Designing a nanobody against a DUF4174 protein

The target is a DUF4174 domain-containing protein from Rhodobacterales.

Target sequence, possibly a single domain: MATYLISFRVANDRTYADRYASLVDTIKSEAENSTTWDETTSLIIIKSSKSTQTLATAIYLGSSVASSDTILVVNASNGTYATRGEVKYPSTLANLFDGNTLARSLFG

Starting nanobody, numbered sequentially along the chain: EVQLVESGGGLVQPGRSLTLSCAASGFTFRGNFAGWYRQAPGKQRELVAAIEGGKTDYADSVKGRFTISRDNAKNSIYLQMNSLRPEDTALYYCAAKQLRSGPPYWGQGTQVTVSS

Every structure and binding outcome here is a computed prediction, with nothing measured in an assay.

Round 1. Problem: The binder's Ala50, in CDR2, grazes target Thr57, Leu61 and Phe107. Pick the word for predicted binding after Ala50 to Asp: stronger or weaker? Solution: Weaker, so the starting design remains the parent sequence, the best so far. The variant has no reliable placement on the target. A charge is probably costly among such largely nonpolar neighbours.

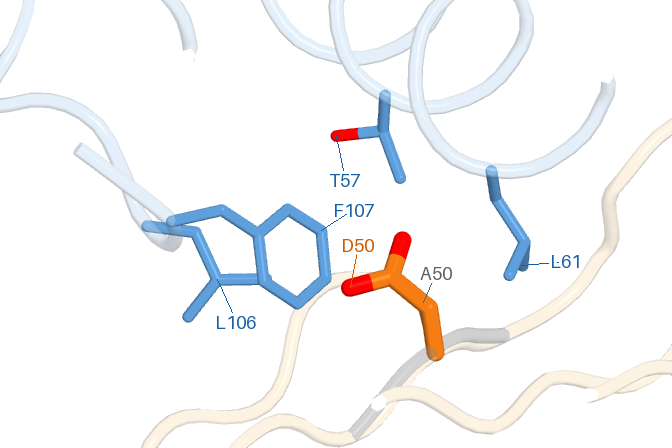
Ala50 (gray) to Asp (orange), laid onto the parent's pose, with target Thr57, Leu61, Leu106 and Phe107 in blue. Here and below, any dashes link polar atoms that lie close in one sampled model; a bond that most other predictions lack is treated as absent in the text.

Round 2. Problem: The binder's Pro104, in CDR3, rests against target Gly62 and Ser63. Does Pro104 to Met improve predicted binding? Solution: No, it is a regression, and proline stays. The binding geometry becomes uncertain. Proline's compact ring may both fit this surface and stiffen the loop, which flexible methionine would do less well.

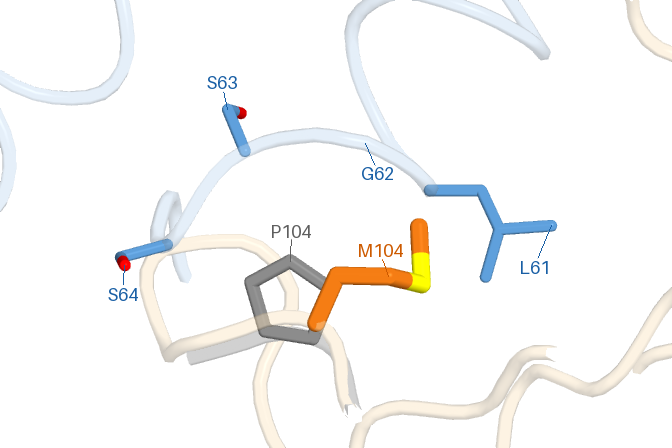
Pro104 to Met, laid onto the parent's pose, with target Leu61, Gly62, Ser63 and Ser64.

Round 3. Problem: The binder's Arg100, in CDR3, shares a backbone-to-backbone hydrogen bond with target Ser67. Predicted verdict on Arg100 to Tyr? Solution: Detrimental, so we keep arginine. No dependable pose emerges. Tyrosine has the same backbone groups, so that bond alone does not explain the result.

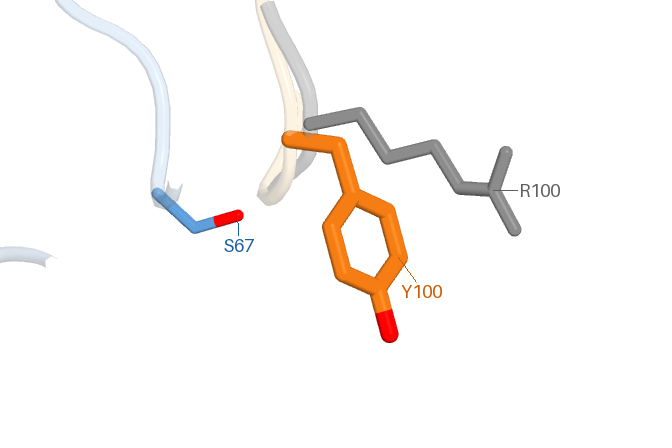
Arg100 to Tyr, with target Ser67.

Round 4. Problem: The binder's Phe33, in CDR1, lies against target Tyr60 and Phe107. Is modelled binding stronger or weaker with Phe33 to Met? Solution: Far stronger, and this becomes the parent sequence. Met33 keeps both contacts and adds target Leu61, suggesting that a flexible hydrophobic chain fits this patch better than a rigid ring. Binder Asp57 now presses against target Thr57, and binder Leu99 takes over from Arg100 in hydrogen bonding to target Ser67. Binder Gln44 loses its bond to the backbone of target Ser29, and binder Pro104 its packing with target Gly62.

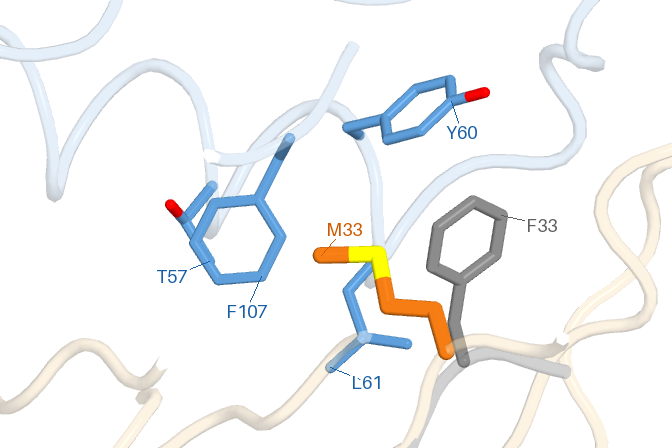
Phe33 to Met, with target Thr57, Tyr60, Leu61 and Phe107.

Round 5. Problem: The binder's Tyr58, in CDR2, hydrogen bonds through its backbone to target Thr54. Is Tyr58 to Phe a predicted improvement? Solution: No, it is about level, and tyrosine stays. Phe58 makes the same backbone bond, so the hydroxyl appears dispensable.

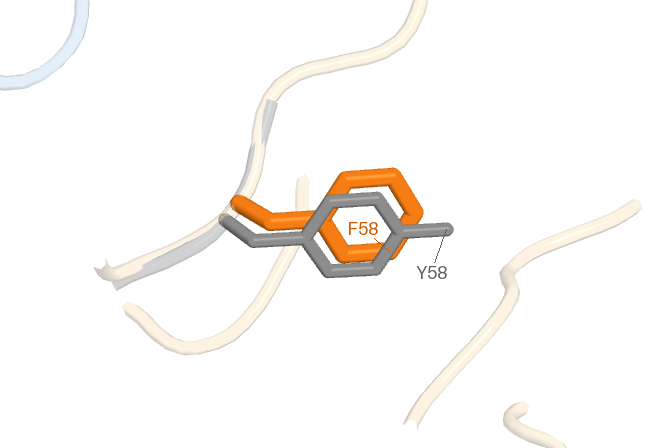
Tyr58 to Phe, with no target residue near enough to draw.

Round 6. Problem: The binder's Gly102, in CDR3, brushes target Ser63, Ser64 and Ala66. Computed verdict on Gly102 to Tyr? Solution: Strongly detrimental, so glycine stays. Tyr102 retains only a faint contact with target Ser64. The loop may need glycine's small size or its unusual backbone freedom.

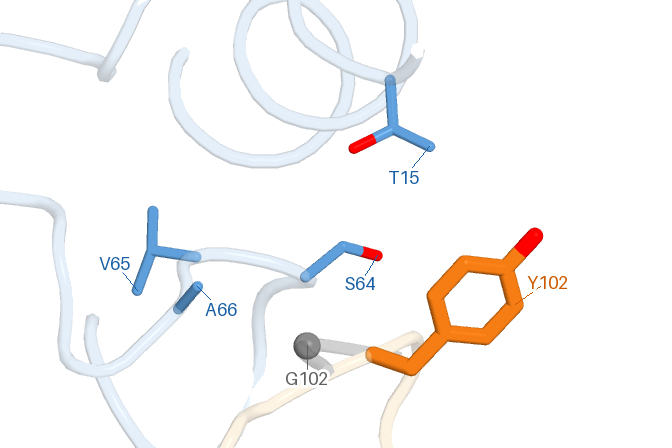
Gly102 to Tyr, with target Thr15, Ser64, Val65 and Ala66.

Round 7. Problem: Take binder Gly102 again, with the same light contacts. Does Gly102 to Thr, a smaller, polar option, make predicted binding stronger or weaker? Solution: Far weaker, and the substitution is dropped. Thr102 only skims target Ser64, although binder Pro104 regains its packing with target Gly62. Even a modest side chain seems hard to accommodate.

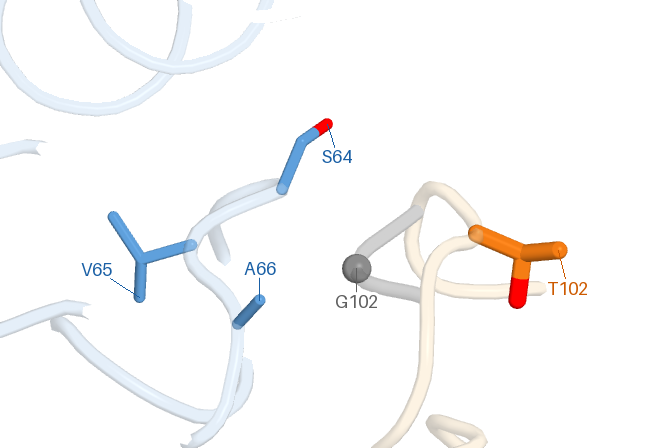
Gly102 to Thr, with target Ser64, Val65 and Ala66.

Round 8. Problem: In the parent sequence carrying Met33, binder Arg100 only grazes target Ala66 and Ser67. Does Arg100 to Tyr improve modelled binding in this setting? Solution: No, it is a regression, and arginine remains. Tyr100 makes the same slight contacts, so they offer no explanation. Arginine's charge or its preference for water may matter.

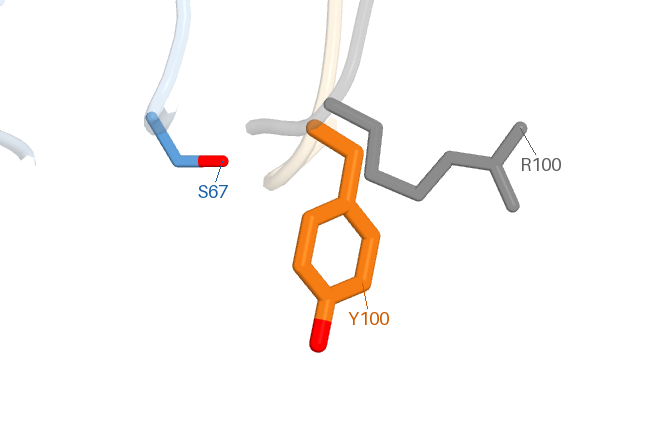
Arg100 to Tyr, beside target Ser67.

Round 9. Problem: The binder's Gly35, in CDR1, just reaches target Leu61. Predicted verdict on Gly35 to Ile? Solution: Strongly detrimental, and we retain glycine. The variant cannot be placed with confidence. Although isoleucine suits a leucine chemically, it probably fills space that target Leu61 or nearby binder side chains need.

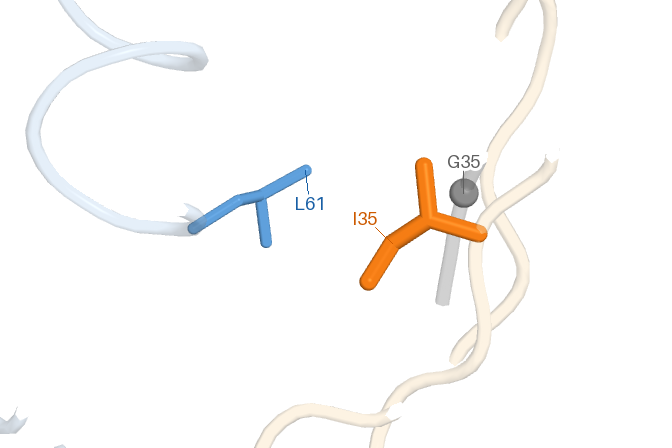
Gly35 to Ile, with target Leu61.

Round 10. Problem: Return to binder Arg100, lightly touching target Ala66 and Ser67. Choose the word for predicted binding with Arg100 to Met: stronger or weaker? Solution: Weaker, leaving the parent sequence unchanged. Met100 keeps those light contacts, but binder Leu99 loses its backbone hydrogen bond to target Ser67. Methionine and tyrosine both remove a positive charge, which may help position this stretch of loop.

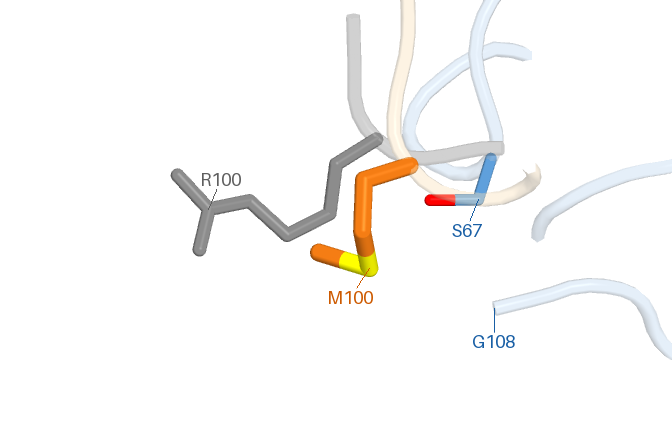
Arg100 to Met, with target Ser67 and Gly108.

Round 11. Problem: The binder's Lys97, in CDR3, hydrogen bonds to the backbone of target Tyr60, Ser63 and Val65 and leans on target Leu61. Does Lys97 to Met improve computed binding? Solution: No, it is a large regression, and lysine stays. The binder adopts a different pose, with Met97 against target Lys50. Methionine lacks the ammonium group that donates hydrogen bonds to backbone carbonyls, so the substitution probably removes an anchor.

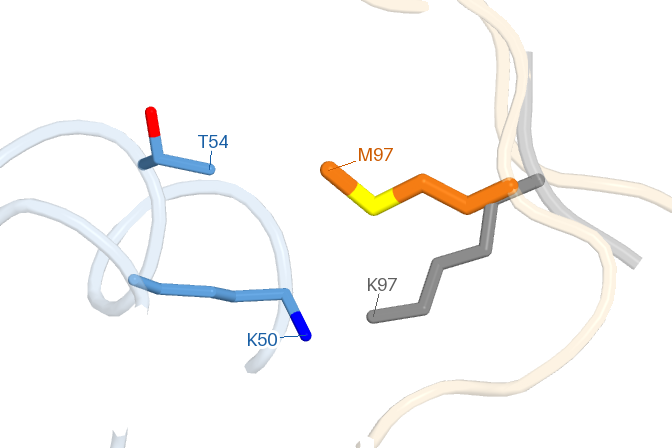
Lys97 to Met, with the parent binder laid onto the variant's pose beside target Lys50 and Thr54.

Round 12. Problem: The binder's Pro103, in CDR3, makes glancing contact with target Ser64. Predicted verdict on Pro103 to Lys? Solution: Beneficial, and Lys103 joins Met33 in the parent sequence. Lys103 has no persistent target contact, and binder Pro104 loses its packing with target Ser63, so the contacts do not explain the gain. Removing proline's constraint may let the loop settle more comfortably.

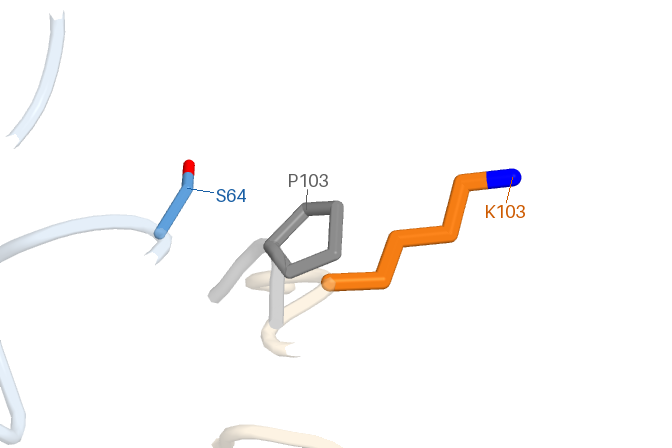
Pro103 to Lys, with target Ser64.

Round 13. Problem: In the current parent sequence, binder Met33 nestles against target Tyr60 and Leu61. Is expected binding stronger or weaker after Met33 to Ile? Solution: Neither; it is about equal, and methionine stays. Ile33 touches the same pair, while binder Lys97 shifts its packing from target Leu61 to Ser64. The patch seems to accept either a straight or a branched aliphatic chain.

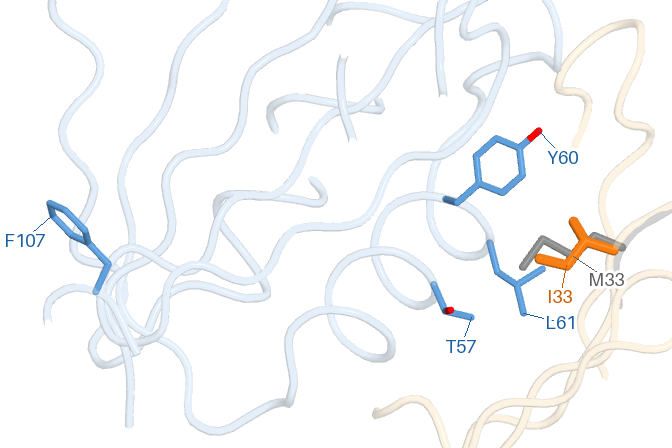
Met33 to Ile, with target Thr57, Tyr60, Leu61 and Phe107.

Round 14. Problem: Binder Gly102 now skims target Ser63, Ser64, Val65 and Ala66. Does Gly102 to Phe represent a predicted improvement? Solution: No, it is a large regression, and we discard it. No trustworthy pose results. As with tyrosine, the ring may crowd the target loop, or the binder's backbone may need glycine's freedom.

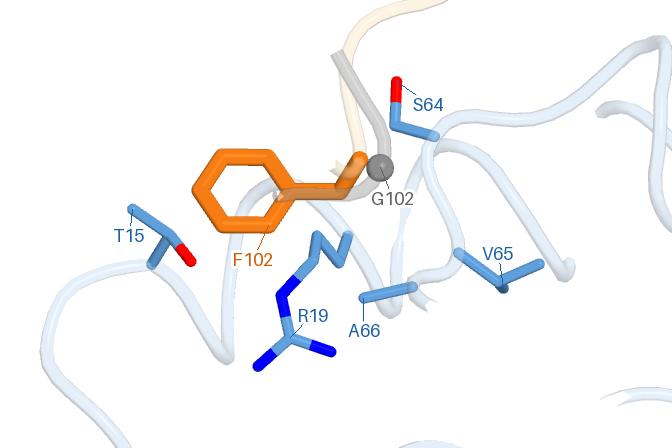
Gly102 to Phe, with target Thr15, Arg19, Ser64, Val65 and Ala66.

Round 15. Problem: The binder's Lys55, in CDR2, rests on target Leu106. Computed verdict on Lys55 to Ser? Solution: Neutral, so lysine remains. Ser55 hydrogen bonds to the backbone of target Leu106 and sits against target Phe107. These new interactions plausibly offset the packing lost with lysine's long chain.

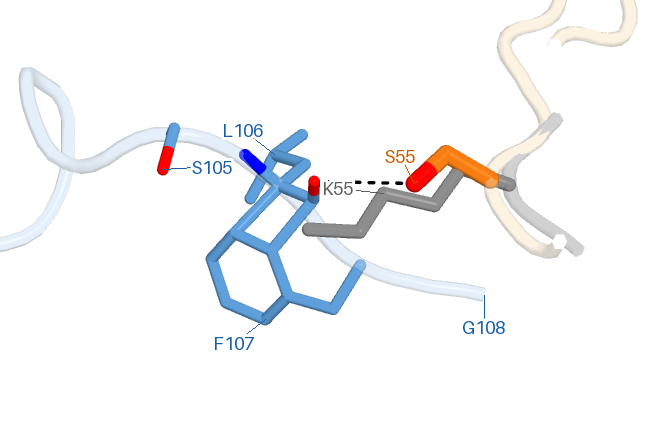
Lys55 to Ser, with target Ser105, Leu106, Phe107 and Gly108.

Round 16. Problem: Binder Gly102 lightly touches the target from Ser63 through Ala66, and Gly102 to Ala adds a single methyl group. Is predicted binding stronger or weaker? Solution: Far weaker, so glycine stays. Ala102 packs against target Arg19 and Ser64, and binder Lys97 also gains packing with that serine. However, packing is lost between binder Asp57 and target Thr54, and between binder Leu99 and target Tyr60. Even a methyl may shift how the binder sits.

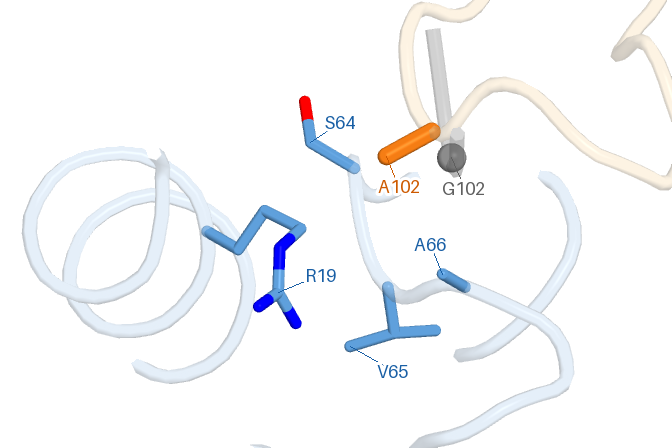
Gly102 to Ala, with target Arg19, Ser64, Val65 and Ala66.

Round 17. Problem: Start once more from binder Gly102, grazing that same target loop. Does Gly102 to Trp improve modelled binding? Solution: No, it is a large regression, and the parent sequence stands. The variant finds no convincing pose, consistent with a position that has little tolerance for a side chain.

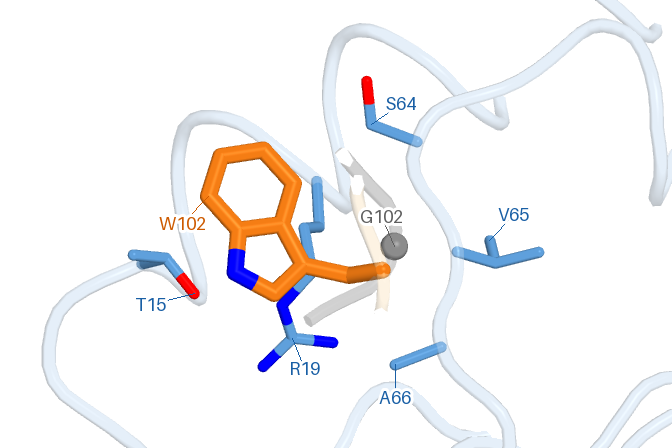
Gly102 to Trp, with target Thr15, Arg19, Ser64, Val65 and Ala66.

Round 18. Problem: Gly102 to Leu puts a flexible, nonaromatic chain where the binder brushes target Ser63 through Ala66. Predicted verdict? Solution: Strongly detrimental, and glycine is kept. The binder's placement is again uncertain. Small, polar, aliphatic and aromatic replacements all fare badly, suggesting that what matters is having no side chain.

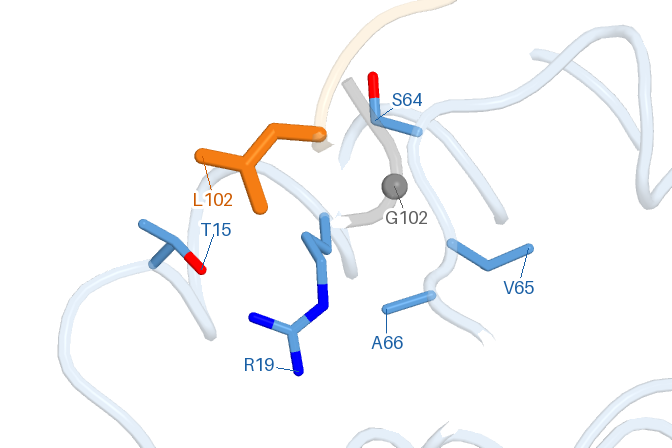
Gly102 to Leu, with target Thr15, Arg19, Ser64, Val65 and Ala66.

Round 19. Problem: The binder's Gly54, in CDR2, has no lasting contact with the target. Is predicted binding stronger or weaker with Gly54 to Glu? Solution: Neither; it is about equal, and the parent sequence stands. Glu54 also finds no steady partner, and probably points into solvent, where its size and charge cost little.

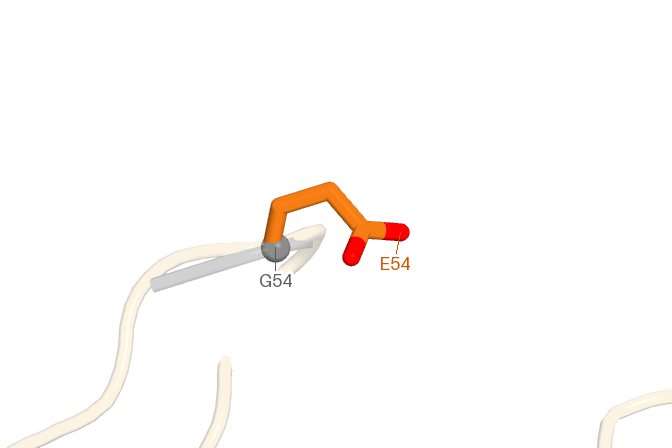
Gly54 to Glu, with no target residue near enough to draw.

The best design overall carries Phe33 to Met and Pro103 to Lys. It is predicted to bind far better than the starting nanobody, and its interface is modelled with confidence.

Final sequence: EVQLVESGGGLVQPGRSLTLSCAASGFTFRGNMAGWYRQAPGKQRELVAAIEGGKTDYADSVKGRFTISRDNAKNSIYLQMNSLRPEDTALYYCAAKQLRSGKPYWGQGTQVTVSS

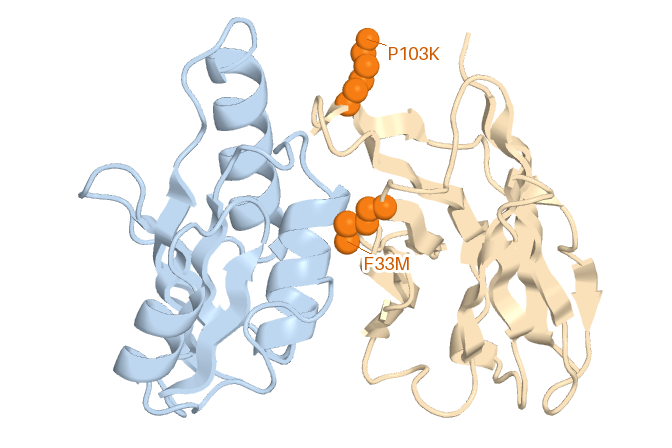
The final complex, with the target pale blue, the binder pale orange, and the binder's Met33 and Lys103 side chains as orange spheres.

What, then, does this target want from a binder? The predictions favor hydrophobic cover for the target helix that carries Tyr60 and Leu61. At binder position 33, methionine serves far better than phenylalanine, and isoleucine about as well as methionine. They also favor binder Lys97, whose chain lies on target Leu61 while its charged tip bonds to the backbone of target Tyr60, Ser63 and Val65.

Other binder residues support the modelled interface, although no substitution tests them. Tyr37 touches target Leu61 and bonds to the backbone of target Gly62, while Leu47 covers target Thr57 and Ala58. Binder Asp57 bonds to target Thr54 and Thr57 and touches target Leu106. Binder Leu99 rests on target Tyr60 and pairs its backbone with that of target Ser67.

Elsewhere on the binder, the predictions favor keeping Gly35, Ala50, Arg100, Gly102 and Pro104, with lysine over proline at 103. They tolerate glutamate at 54, serine at 55 and phenylalanine at 58. They argue against a negative charge at 50, bulk at 35, loss of the positive side chain at 97 or 100, and every side chain tried at 102, however small.